Scientist: The target is a cysteine-rich CPXCG protein from Echinicola, or possibly one domain of it, and the binder is an antibody Fv.

Target: MHYYCFLLSKPCFNHSIHAMLTVEHHFTCPHCLAPISMILDLSVSPQKYIEDCEVCCQPINIYFESEGDNITYFSSNPVEQ

Starting antibody: VH: EVHLQQSGPELVKPGASVKMSCKTSGYTSTIYMIHWMKQSHGKSLEWIGGIVTFNGKTTYNQKFKVRATLTVGRSSSTAYMDLRSLTSEDSAVYYCVRMWKENGRRSDVWGAGTTVTVSS VL: DIVLTQSPGSLTVSLGQRATISCRASESINVDGYNRLHWYQQKPGQSPKLLIYRASNLQFGIPARFNGSGSGTDFALTINPVEADDVATYFCQQDKNFPMTFGGGTKLEIK

Structure prediction before any mutation:
């Protein structure tokens, strides 16, 4: 069923199921205030982890909740020193 | 690909100020952070501070905050450091460095350094 | 400020031998399982070059004979086997906290 939709000019899932489960989320780094993005895996909710800012390399506490394709809550906080 | 071109050497007297530059070239984002490092001859490196090119936000090592000023010329892709009230202890090589994360990896690019010599 | 203490200050080895350089942090630099310690090589007259990030991850283009290890406060850089091209000063660096800080350096020489 899936590759039928994929192969027969139905663009609904021409991007793999994996691509629909991940999203590039844009936000502001709490350390350097630069606009940055992270790839979130929406198939796992809730998620909490630490990831470095792409601009300043400082560690950020990431927390998000999702339902299907939608982010229902997102927060980013500096890791306390 | 990414290159940081630093201004040439400076020979100055005690009490003077210097302003050195760090121009970014190559294909890169307009949003990045430039760090400045001091290395006295034969010694280790000291972080002076950093500046984000997008918004001009600065973070300083308190040791240097009184005498160092970091700025950017966003249209020229150039970061600047103004270092004031120089003494012989400021004789060093000063590096600009871009540090960032890309694809989960840490990356950096260093300038060749600006040599500052303070002579009495 | 987090102080990084390297030892030895200098080290002389024969080609093909193992060299081990120690770095000790004044406090833990582990953040949620990630050790925020990095290793740099600086050859005479050159800018520093990143070798190892987050204690143990080899930077792209760096030979596998470079290896980083340790956690928390105690870290090591091992070069095995040492080659002539490895003559340099090696620095550890932390970025858990600003100001980021560097160790005092270890000069590696070949007999």
């Amino acid at each position: 069923m899936h590759y039928y939709c994929f192969l027969l000019s139905k663009p609904c899932f021409n991007h793999s199921i994996h691509a629909m489960l991940t999203v590039e989320h844009h936000f502001t780094c709490p350390h350097c205030l630069a606009p940055i993005s992270m790839i979130l895996d929406l198939s796992v909710s809730p998620q909490k982890y630490i990831e470095d800012c792409e601009v300043c390399c400082q560690p950020i506490n990431i927390y998000f909740e999702s339902e299907g394709d939608n982010i229902t809550y997102f927060s980013s906080n500096p890791v306390e020193q | 690909e990414v290159h940081l071109q630093q201004s040439g050497p400076e020979l100055v007297k005690p009490g003077a100020s210097v302003k050195m530059s760090c121009k970014t070239s190559g294909y890169t984002s307009t949003i990045y952070m430039i760090h400045w490092m001091k290395q006295s001859h034969g010694k280790s490196l000291e972080w002076i501070g950093g500046i984000v090119t997008f918004n001009g936000k600065t973070t300083y090592n308190q040791k240097f905050k009184v005498r160092a000023t970091l700025t950017v010329g966003r249209s020229s892709s150039t970061a600047y450091m103004d270092l004031r009230s120089l003494t012989s202890e400021d004789s060093a090589v000063y590096y600009c460095v871009r540090m960032w994360k890309e694809n989960g990896r840490r990356s950096d690019v260093w300038g060749a350094g600006t040599t500052v010599t303070v002579s009495s | 400020d987090i102080v990084l203490t390297q030892s030895p200050g200098s080290l002389t080895v024969s080609l093909g031998q193992r060299a081990t350089i120690s770095c000790r942090a004044s406090e833990s630099i582990n953040v949620d399982g990630y050790n925020r310690l990095h290793w740099y090589q600086q050859k005479p007259g050159q800018s520093p070059k990143l070798l190892i990030y987050r204690a143990s991850n080899l930077q792209f283009g760096i030979p596998a004979r470079f290896n980083g290890s340790g956690s928390g406060t105690d870290f090591a850089l091992t070069i095995n086997p040492v080659e002539a091209d490895d003559v340099a000063t090696y620095f550890c660096q932390q970025d858990k906290n600003f100001p980021m800080t560097f160790g005092g350096g270890t000069k590696l020489e070949i007999k």

Where do they meet?

Colleague: At a patch of target strands and loops that includes Cys32 to Pro35 and a partly acidic stretch from Ile50 to Pro59. Numbering is sequential along each chain rather than by an antibody scheme. All structures and binding outcomes here are predictions, with no experimental measurements behind them.

Scientist: What does light-chain Arg36Tyr do in CDR-L1?

Colleague: It is predicted to leave binding about the same. Arginine forms a salt bridge with target Asp52, hydrogen-bonds to the Cys57 backbone and rests against Pro59. Tyrosine touches Pro59 and hydrogen-bonds to Asp52, which may compensate, although heavy-chain Asn55 and Lys101 each lose a bond to the target backbone. The starting antibody remains the current lead.

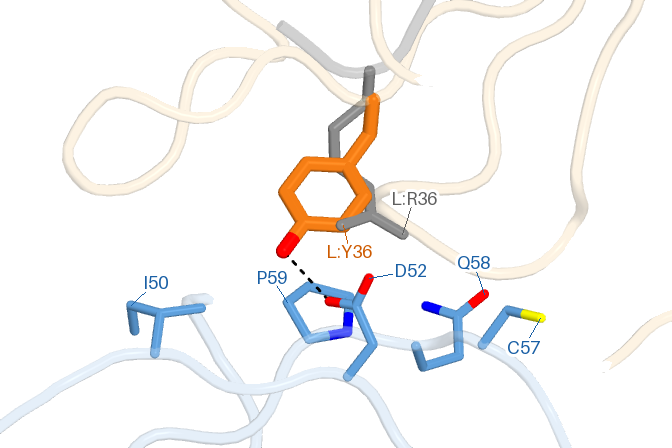
Light-chain Arg36Tyr near target Asp52, Cys57 and Pro59, with the old side chain gray, the new one orange and target residues blue. Each close-up shows one of several predicted models, with close polar atoms joined by dashes; the text goes by what most predictions agree on, which may be fewer bonds.

Scientist: And heavy-chain Lys101Arg, in CDR-H3?

Colleague: That is expected to reduce affinity sharply. Lysine pairs with target Glu51 and bonds to the Asp52 backbone, while its own backbone bonds to that of Glu54. With arginine, no reliable binding arrangement emerges. The charge is unchanged, so perhaps the broader guanidinium group fits poorly.

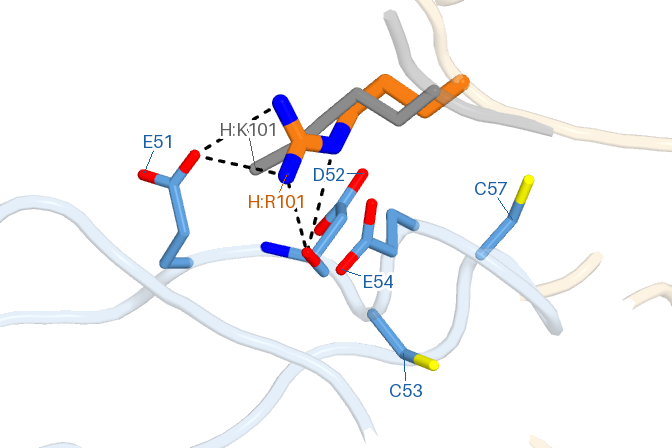
Heavy-chain Lys101Arg with target Glu51, Asp52 and Glu54.

Scientist: How about heavy-chain Lys57Ile, in CDR-H2?

Colleague: It is predicted to diminish binding. Lysine lies against target Cys32 and Leu33, whereas the shorter, branched isoleucine reaches only Leu33, suggesting that length matters. Heavy-chain Lys101 also loses its bond to the target's Asp52 backbone.

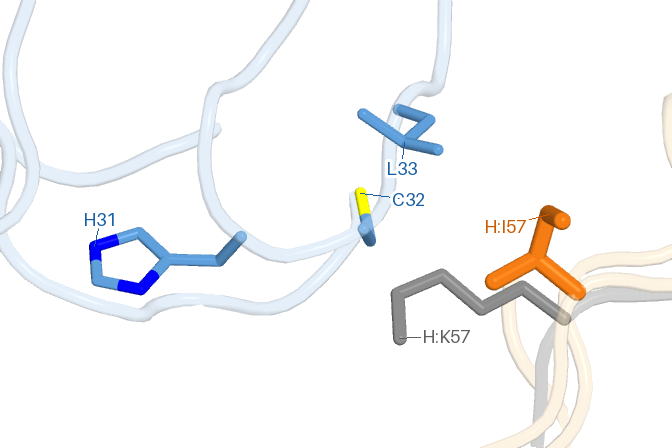
Heavy-chain Lys57Ile beside target His31, Cys32 and Leu33.

Scientist: What happens with heavy-chain Tyr32Phe + Lys57Pro?

Colleague: The pair is expected to reduce affinity. Either ring at CDR-H1 position 32 only grazes target Val55, and proline, like isoleucine, keeps Leu33 but loses Cys32. Heavy-chain Val52 gains contact with target Ala34, while heavy-chain Asn55 and Lys101 each give up a hydrogen bond. Lost reach is plausible again, though neither mutation is isolated.

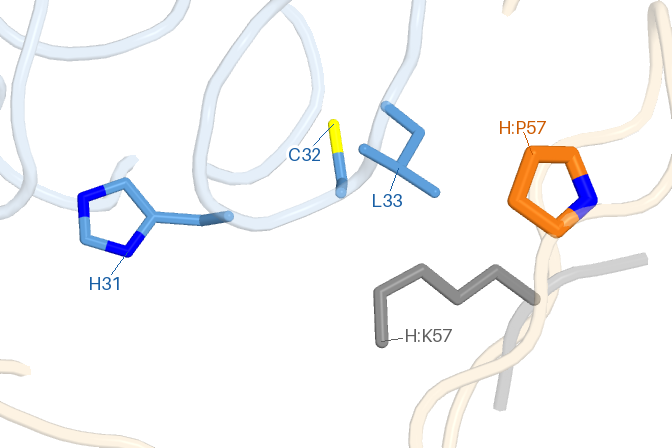
Heavy-chain Lys57Pro beside target His31, Cys32 and Leu33.

Scientist: And light-chain Asp95Ser, in CDR-L3?

Colleague: Predicted binding hardly moves. Aspartate just brushes target Gln58, while serine hydrogen-bonds to it through its own backbone. Light-chain Arg36 meanwhile lets go of target Cys57 and Pro59, so gain and loss may cancel. The starting antibody stays the current lead.

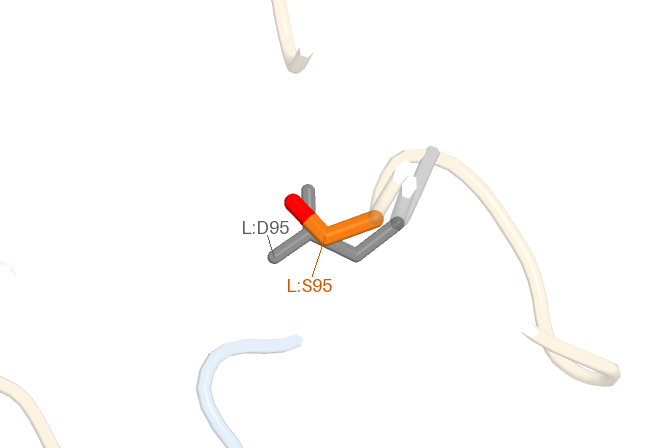
Light-chain Asp95Ser, with the old binder overlaid on the new pose and no target residue close enough to draw.

Scientist: What about light-chain Phe98Tyr, in the same loop?

Colleague: It is predicted to boost binding, and this design becomes the current lead. Both rings sit against target Gln58. The added hydroxyl might suit that polar neighborhood, but no new contact explains the gain.

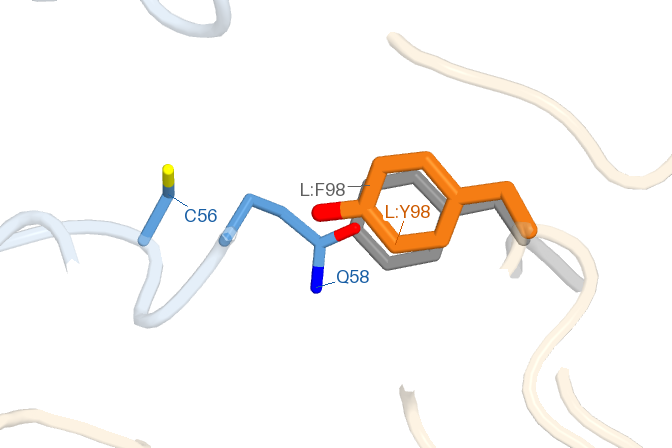
Light-chain Phe98Tyr near target Cys56 and Gln58.

Scientist: How does heavy-chain Asn55Phe + light-chain Tyr34Trp fare?

Colleague: It is expected to reduce affinity. In CDR-H2, asparagine's amide bonds to the target's Cys32 backbone, which a phenyl ring cannot do. The new ring settles on Pro35, and heavy-chain Phe54 loses its contact there. In CDR-L1, tryptophan gives up tyrosine's faint touch on target Ile50. Either mutation could be responsible.

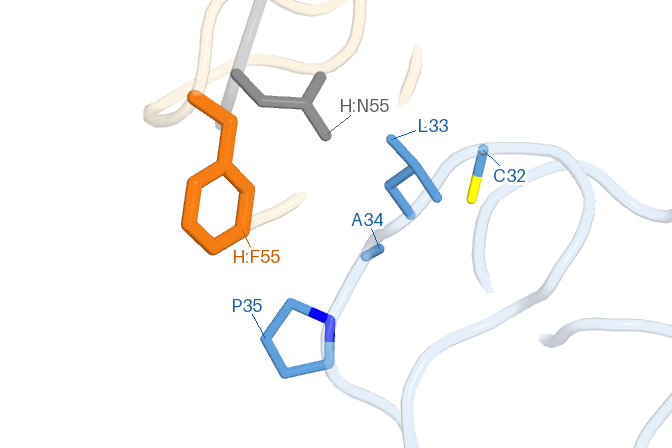
Heavy-chain Asn55Phe with target Cys32, Leu33, Ala34 and Pro35.

Scientist: And light-chain Tyr34His + Tyr98Gly?

Colleague: Affinity is expected to stay about level, so the current lead keeps both tyrosines. Histidine loses the marginal contact with target Ile50, and glycine loses the packing against Gln58. In this combination, neither tyrosine appears essential.

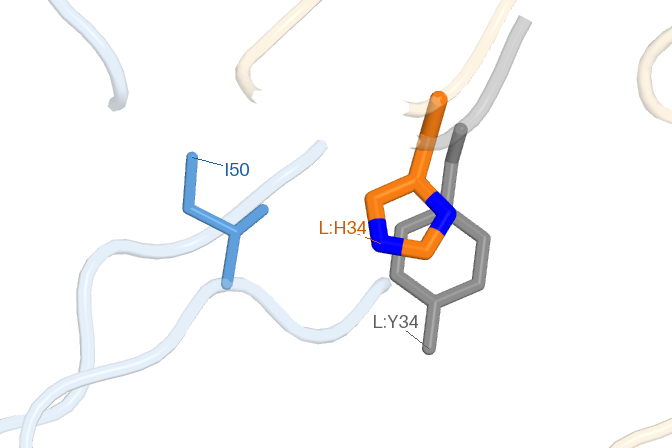
Light-chain Tyr34His near target Ile50.

Scientist: What comes of heavy-chain Ser107Lys + light-chain Asn30Asp?

Colleague: Together they are expected to enhance affinity, and both join the current lead. These CDR-H3 and CDR-L1 positions have no lasting contact with the target before or after, so contacts don't explain it. Altered charge could influence the loops' shapes, but neither mutation can take the credit alone.

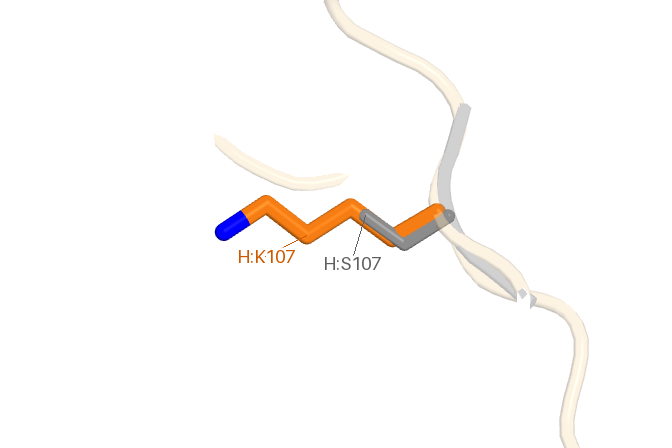
Heavy-chain Ser107Lys, with no target residue close enough to draw.

Scientist: What about light-chain Asn97Ser, in CDR-L3?

Colleague: No real change in binding is predicted, and asparagine stays. It rests against target Gln81, which the shorter serine only skims. That contact seems to contribute little.

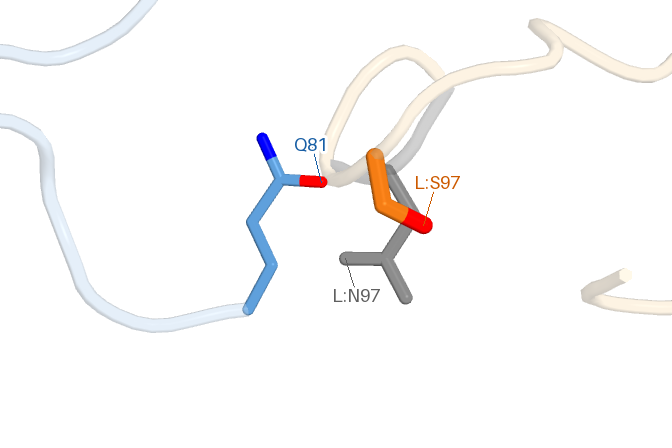
Light-chain Asn97Ser beside target Gln81.

Scientist: And light-chain Asp95Tyr?

Colleague: This mutation is predicted to diminish binding. Where aspartate scarcely meets target Cys57 and Gln58, tyrosine presses on Cys57, hydrogen-bonds to Asp52 and bonds through its backbone to Gln58. Light-chain Arg36 loses target Cys57 and Pro59, but that also happens with serine at no net cost. The ring's bulk may be the difference, perhaps crowding the area around Asp52 despite the added contacts.

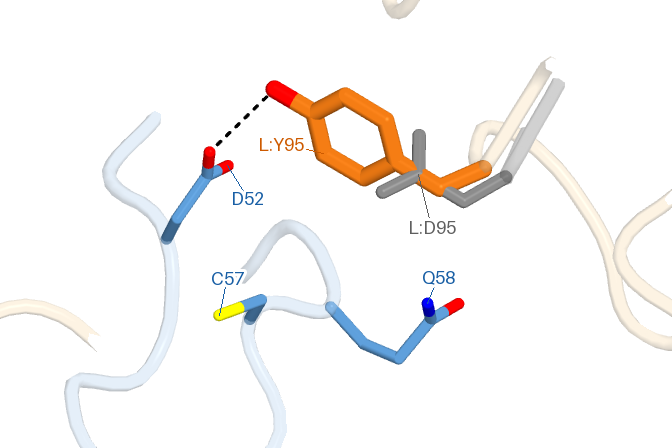
Light-chain Asp95Tyr with target Asp52, Cys57 and Gln58.

Scientist: What does heavy-chain Asp108Ala do in CDR-H3?

Colleague: It is predicted to boost binding and is carried into the current lead. Neither residue holds a contact with the target, but nearby heavy-chain Arg106 now lies against target Cys57. Removing the carboxylate may free that arginine to reposition, or ease repulsion from the target's acidic stretch.

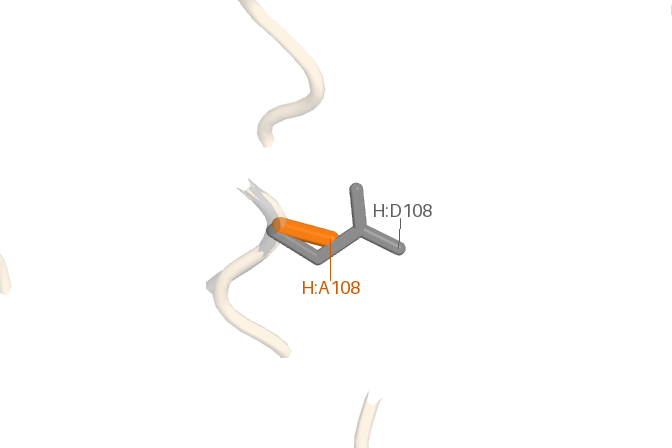
Heavy-chain Asp108Ala, with no target residue near enough to show.

Scientist: How about light-chain Tyr98Asn?

Colleague: Expected affinity is much the same, so tyrosine remains. Asparagine gives up the contact with target Gln58, and heavy-chain Asn55 loses its bond to the target's Leu33 backbone. As with glycine, a ring here looks dispensable.

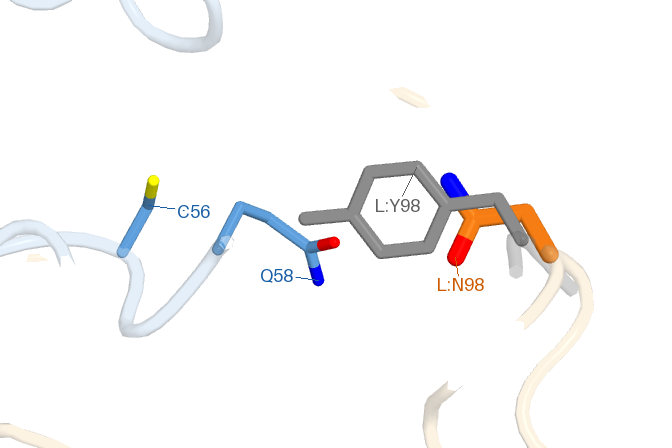
Light-chain Tyr98Asn near target Cys56 and Gln58.

Scientist: And heavy-chain Ile31Leu + Val52Thr?

Colleague: The combination is expected to reduce affinity. Leucine in CDR-H1 meets target Pro35, as isoleucine does. In CDR-H2, valine grazes target Cys32 and Ala34, while the more polar threonine grazes Cys32 and Val55. Heavy-chain Asn55 loses its bond to target Leu33, but the previous design tolerates that, so the contacts offer no clear cause.

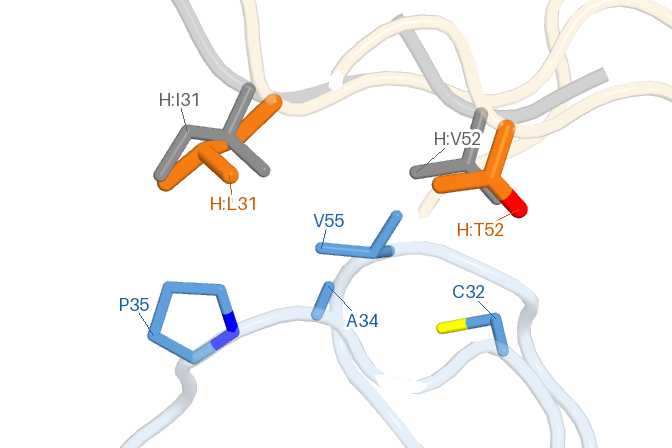
Heavy-chain Ile31Leu + Val52Thr with target Cys32, Ala34, Pro35 and Val55.

Scientist: What happens with heavy-chain Arg106Trp, in CDR-H3?

Colleague: It is predicted to diminish binding. In the current lead, arginine makes a salt bridge with target Asp52 and touches Cys57. Tryptophan contacts both, but offers Asp52 only a neutral hydrogen bond. Light-chain Arg54 picks up a salt bridge to Asp52 and light-chain Val31 reaches target Pro59, while heavy-chain Lys101 loses packing against target Glu54. A flexible, positive side chain seems to suit this spot better.

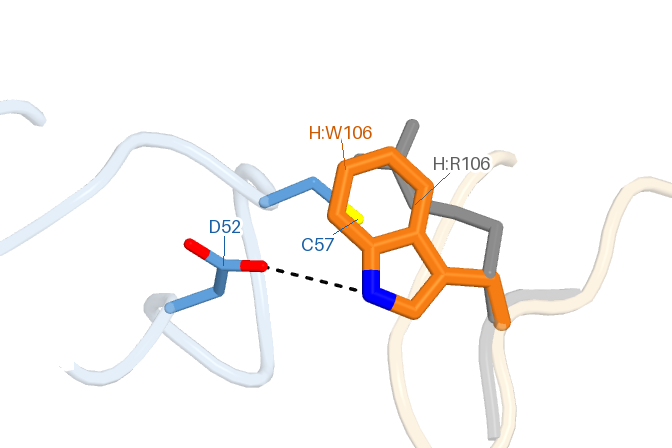
Heavy-chain Arg106Trp beside target Asp52 and Cys57.

Scientist: What about the reversion, light-chain Tyr98Phe?

Colleague: Binding is predicted to be essentially unchanged, and the current lead stands. Either ring leans on target Gln58, though heavy-chain Asn55 again loses its bond to target Leu33. Tyrosine's earlier advantage doesn't reappear, so it may depend on the surrounding sequence or reflect uncertainty in the predictions.

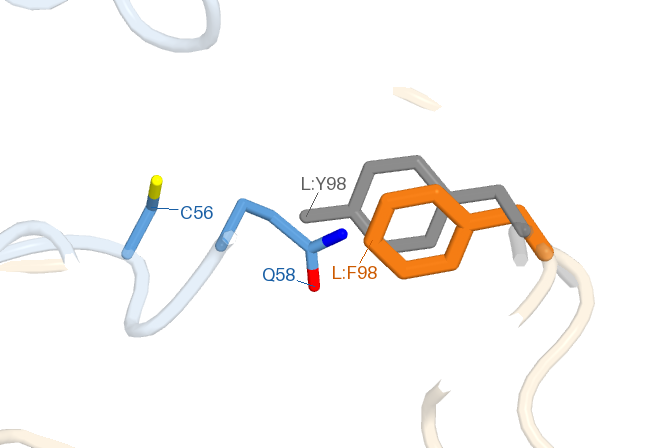
Light-chain Tyr98Phe near target Cys56 and Gln58.

Scientist: And light-chain Asp32Asn, in CDR-L1?

Colleague: That is expected to have little effect on affinity, and it isn't kept. The two similarly sized side chains both lie against target Ile50, a nonpolar neighbor that presumably has no need for the charge.

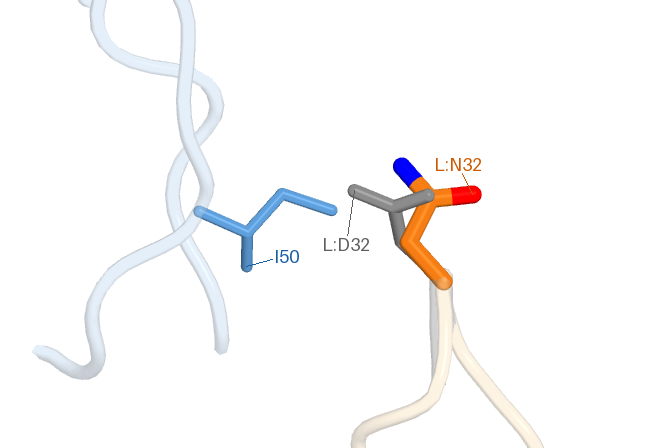
Light-chain Asp32Asn beside target Ile50.

Scientist: How does light-chain Arg36Gln fare?

Colleague: Predicted binding holds roughly steady, and arginine stays. Glutamine keeps the hydrogen bond to the target's Cys57 backbone but loses the Asp52 salt bridge and the Pro59 contact. With tyrosine also tolerated earlier, a positive charge here appears optional.

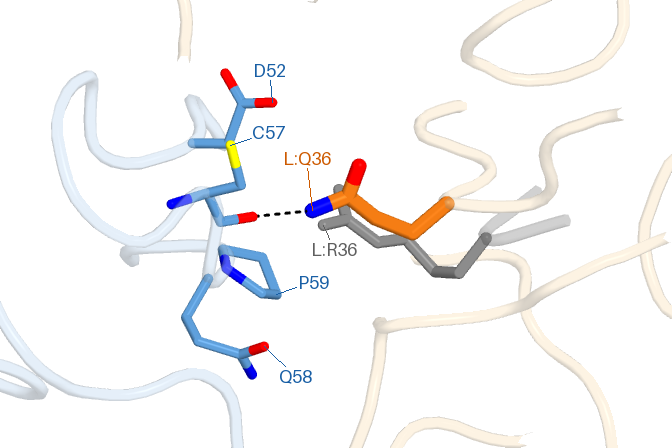
Light-chain Arg36Gln with target Asp52, Cys57, Gln58 and Pro59.

Scientist: Which design comes out best overall?

Colleague: The one carrying heavy-chain Ser107Lys + Asp108Ala and light-chain Asn30Asp + Phe98Tyr. Together, these mutations are expected to enhance affinity greatly over the start, with moderate confidence in the modelled interface.

Its sequence: VH: EVHLQQSGPELVKPGASVKMSCKTSGYTSTIYMIHWMKQSHGKSLEWIGGIVTFNGKTTYNQKFKVRATLTVGRSSSTAYMDLRSLTSEDSAVYYCVRMWKENGRRKAVWGAGTTVTVSS VL: DIVLTQSPGSLTVSLGQRATISCRASESIDVDGYNRLHWYQQKPGQSPKLLIYRASNLQFGIPARFNGSGSGTDFALTINPVEADDVATYFCQQDKNYPMTFGGGTKLEIK

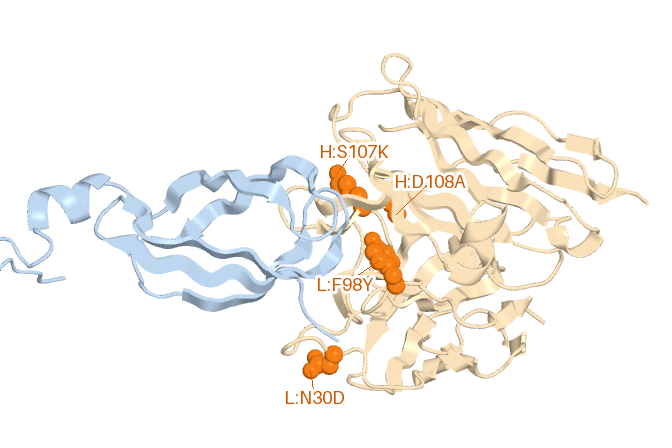
The whole final complex, with the target pale blue, the antibody pale orange and side chains that differ from the start as orange spheres.

Scientist: So what does this target want from a binder?

Colleague: The predictions favor positive CDR-H3 side chains facing its acidic stretch: heavy-chain Lys101 at target Glu51, and heavy-chain Arg106 at target Asp52. Shape seems to count too, since arginine cannot stand in for that lysine. Along target His31 to Leu33, they favor the long heavy-chain Lys57 and, less certainly, the hydrogen-bonding heavy-chain Asn55. Nonpolar packing comes from heavy-chain Ile31 and Phe54 on target Pro35, and heavy-chain Met33 on target Val55 and Cys56.

Away from direct contact, they favor alanine over aspartate at heavy-chain 108, and heavy-chain Lys107 together with light-chain Asp30. Light-chain positions 32, 36, 97 and 98 look more forgiving. They argue against shortening heavy-chain 57 to isoleucine, putting tryptophan at heavy-chain 106 or tyrosine at light-chain 95, and combining heavy-chain Ile31Leu + Val52Thr. Neither a conservative mutation nor an extra contact guarantees that predicted affinity holds up.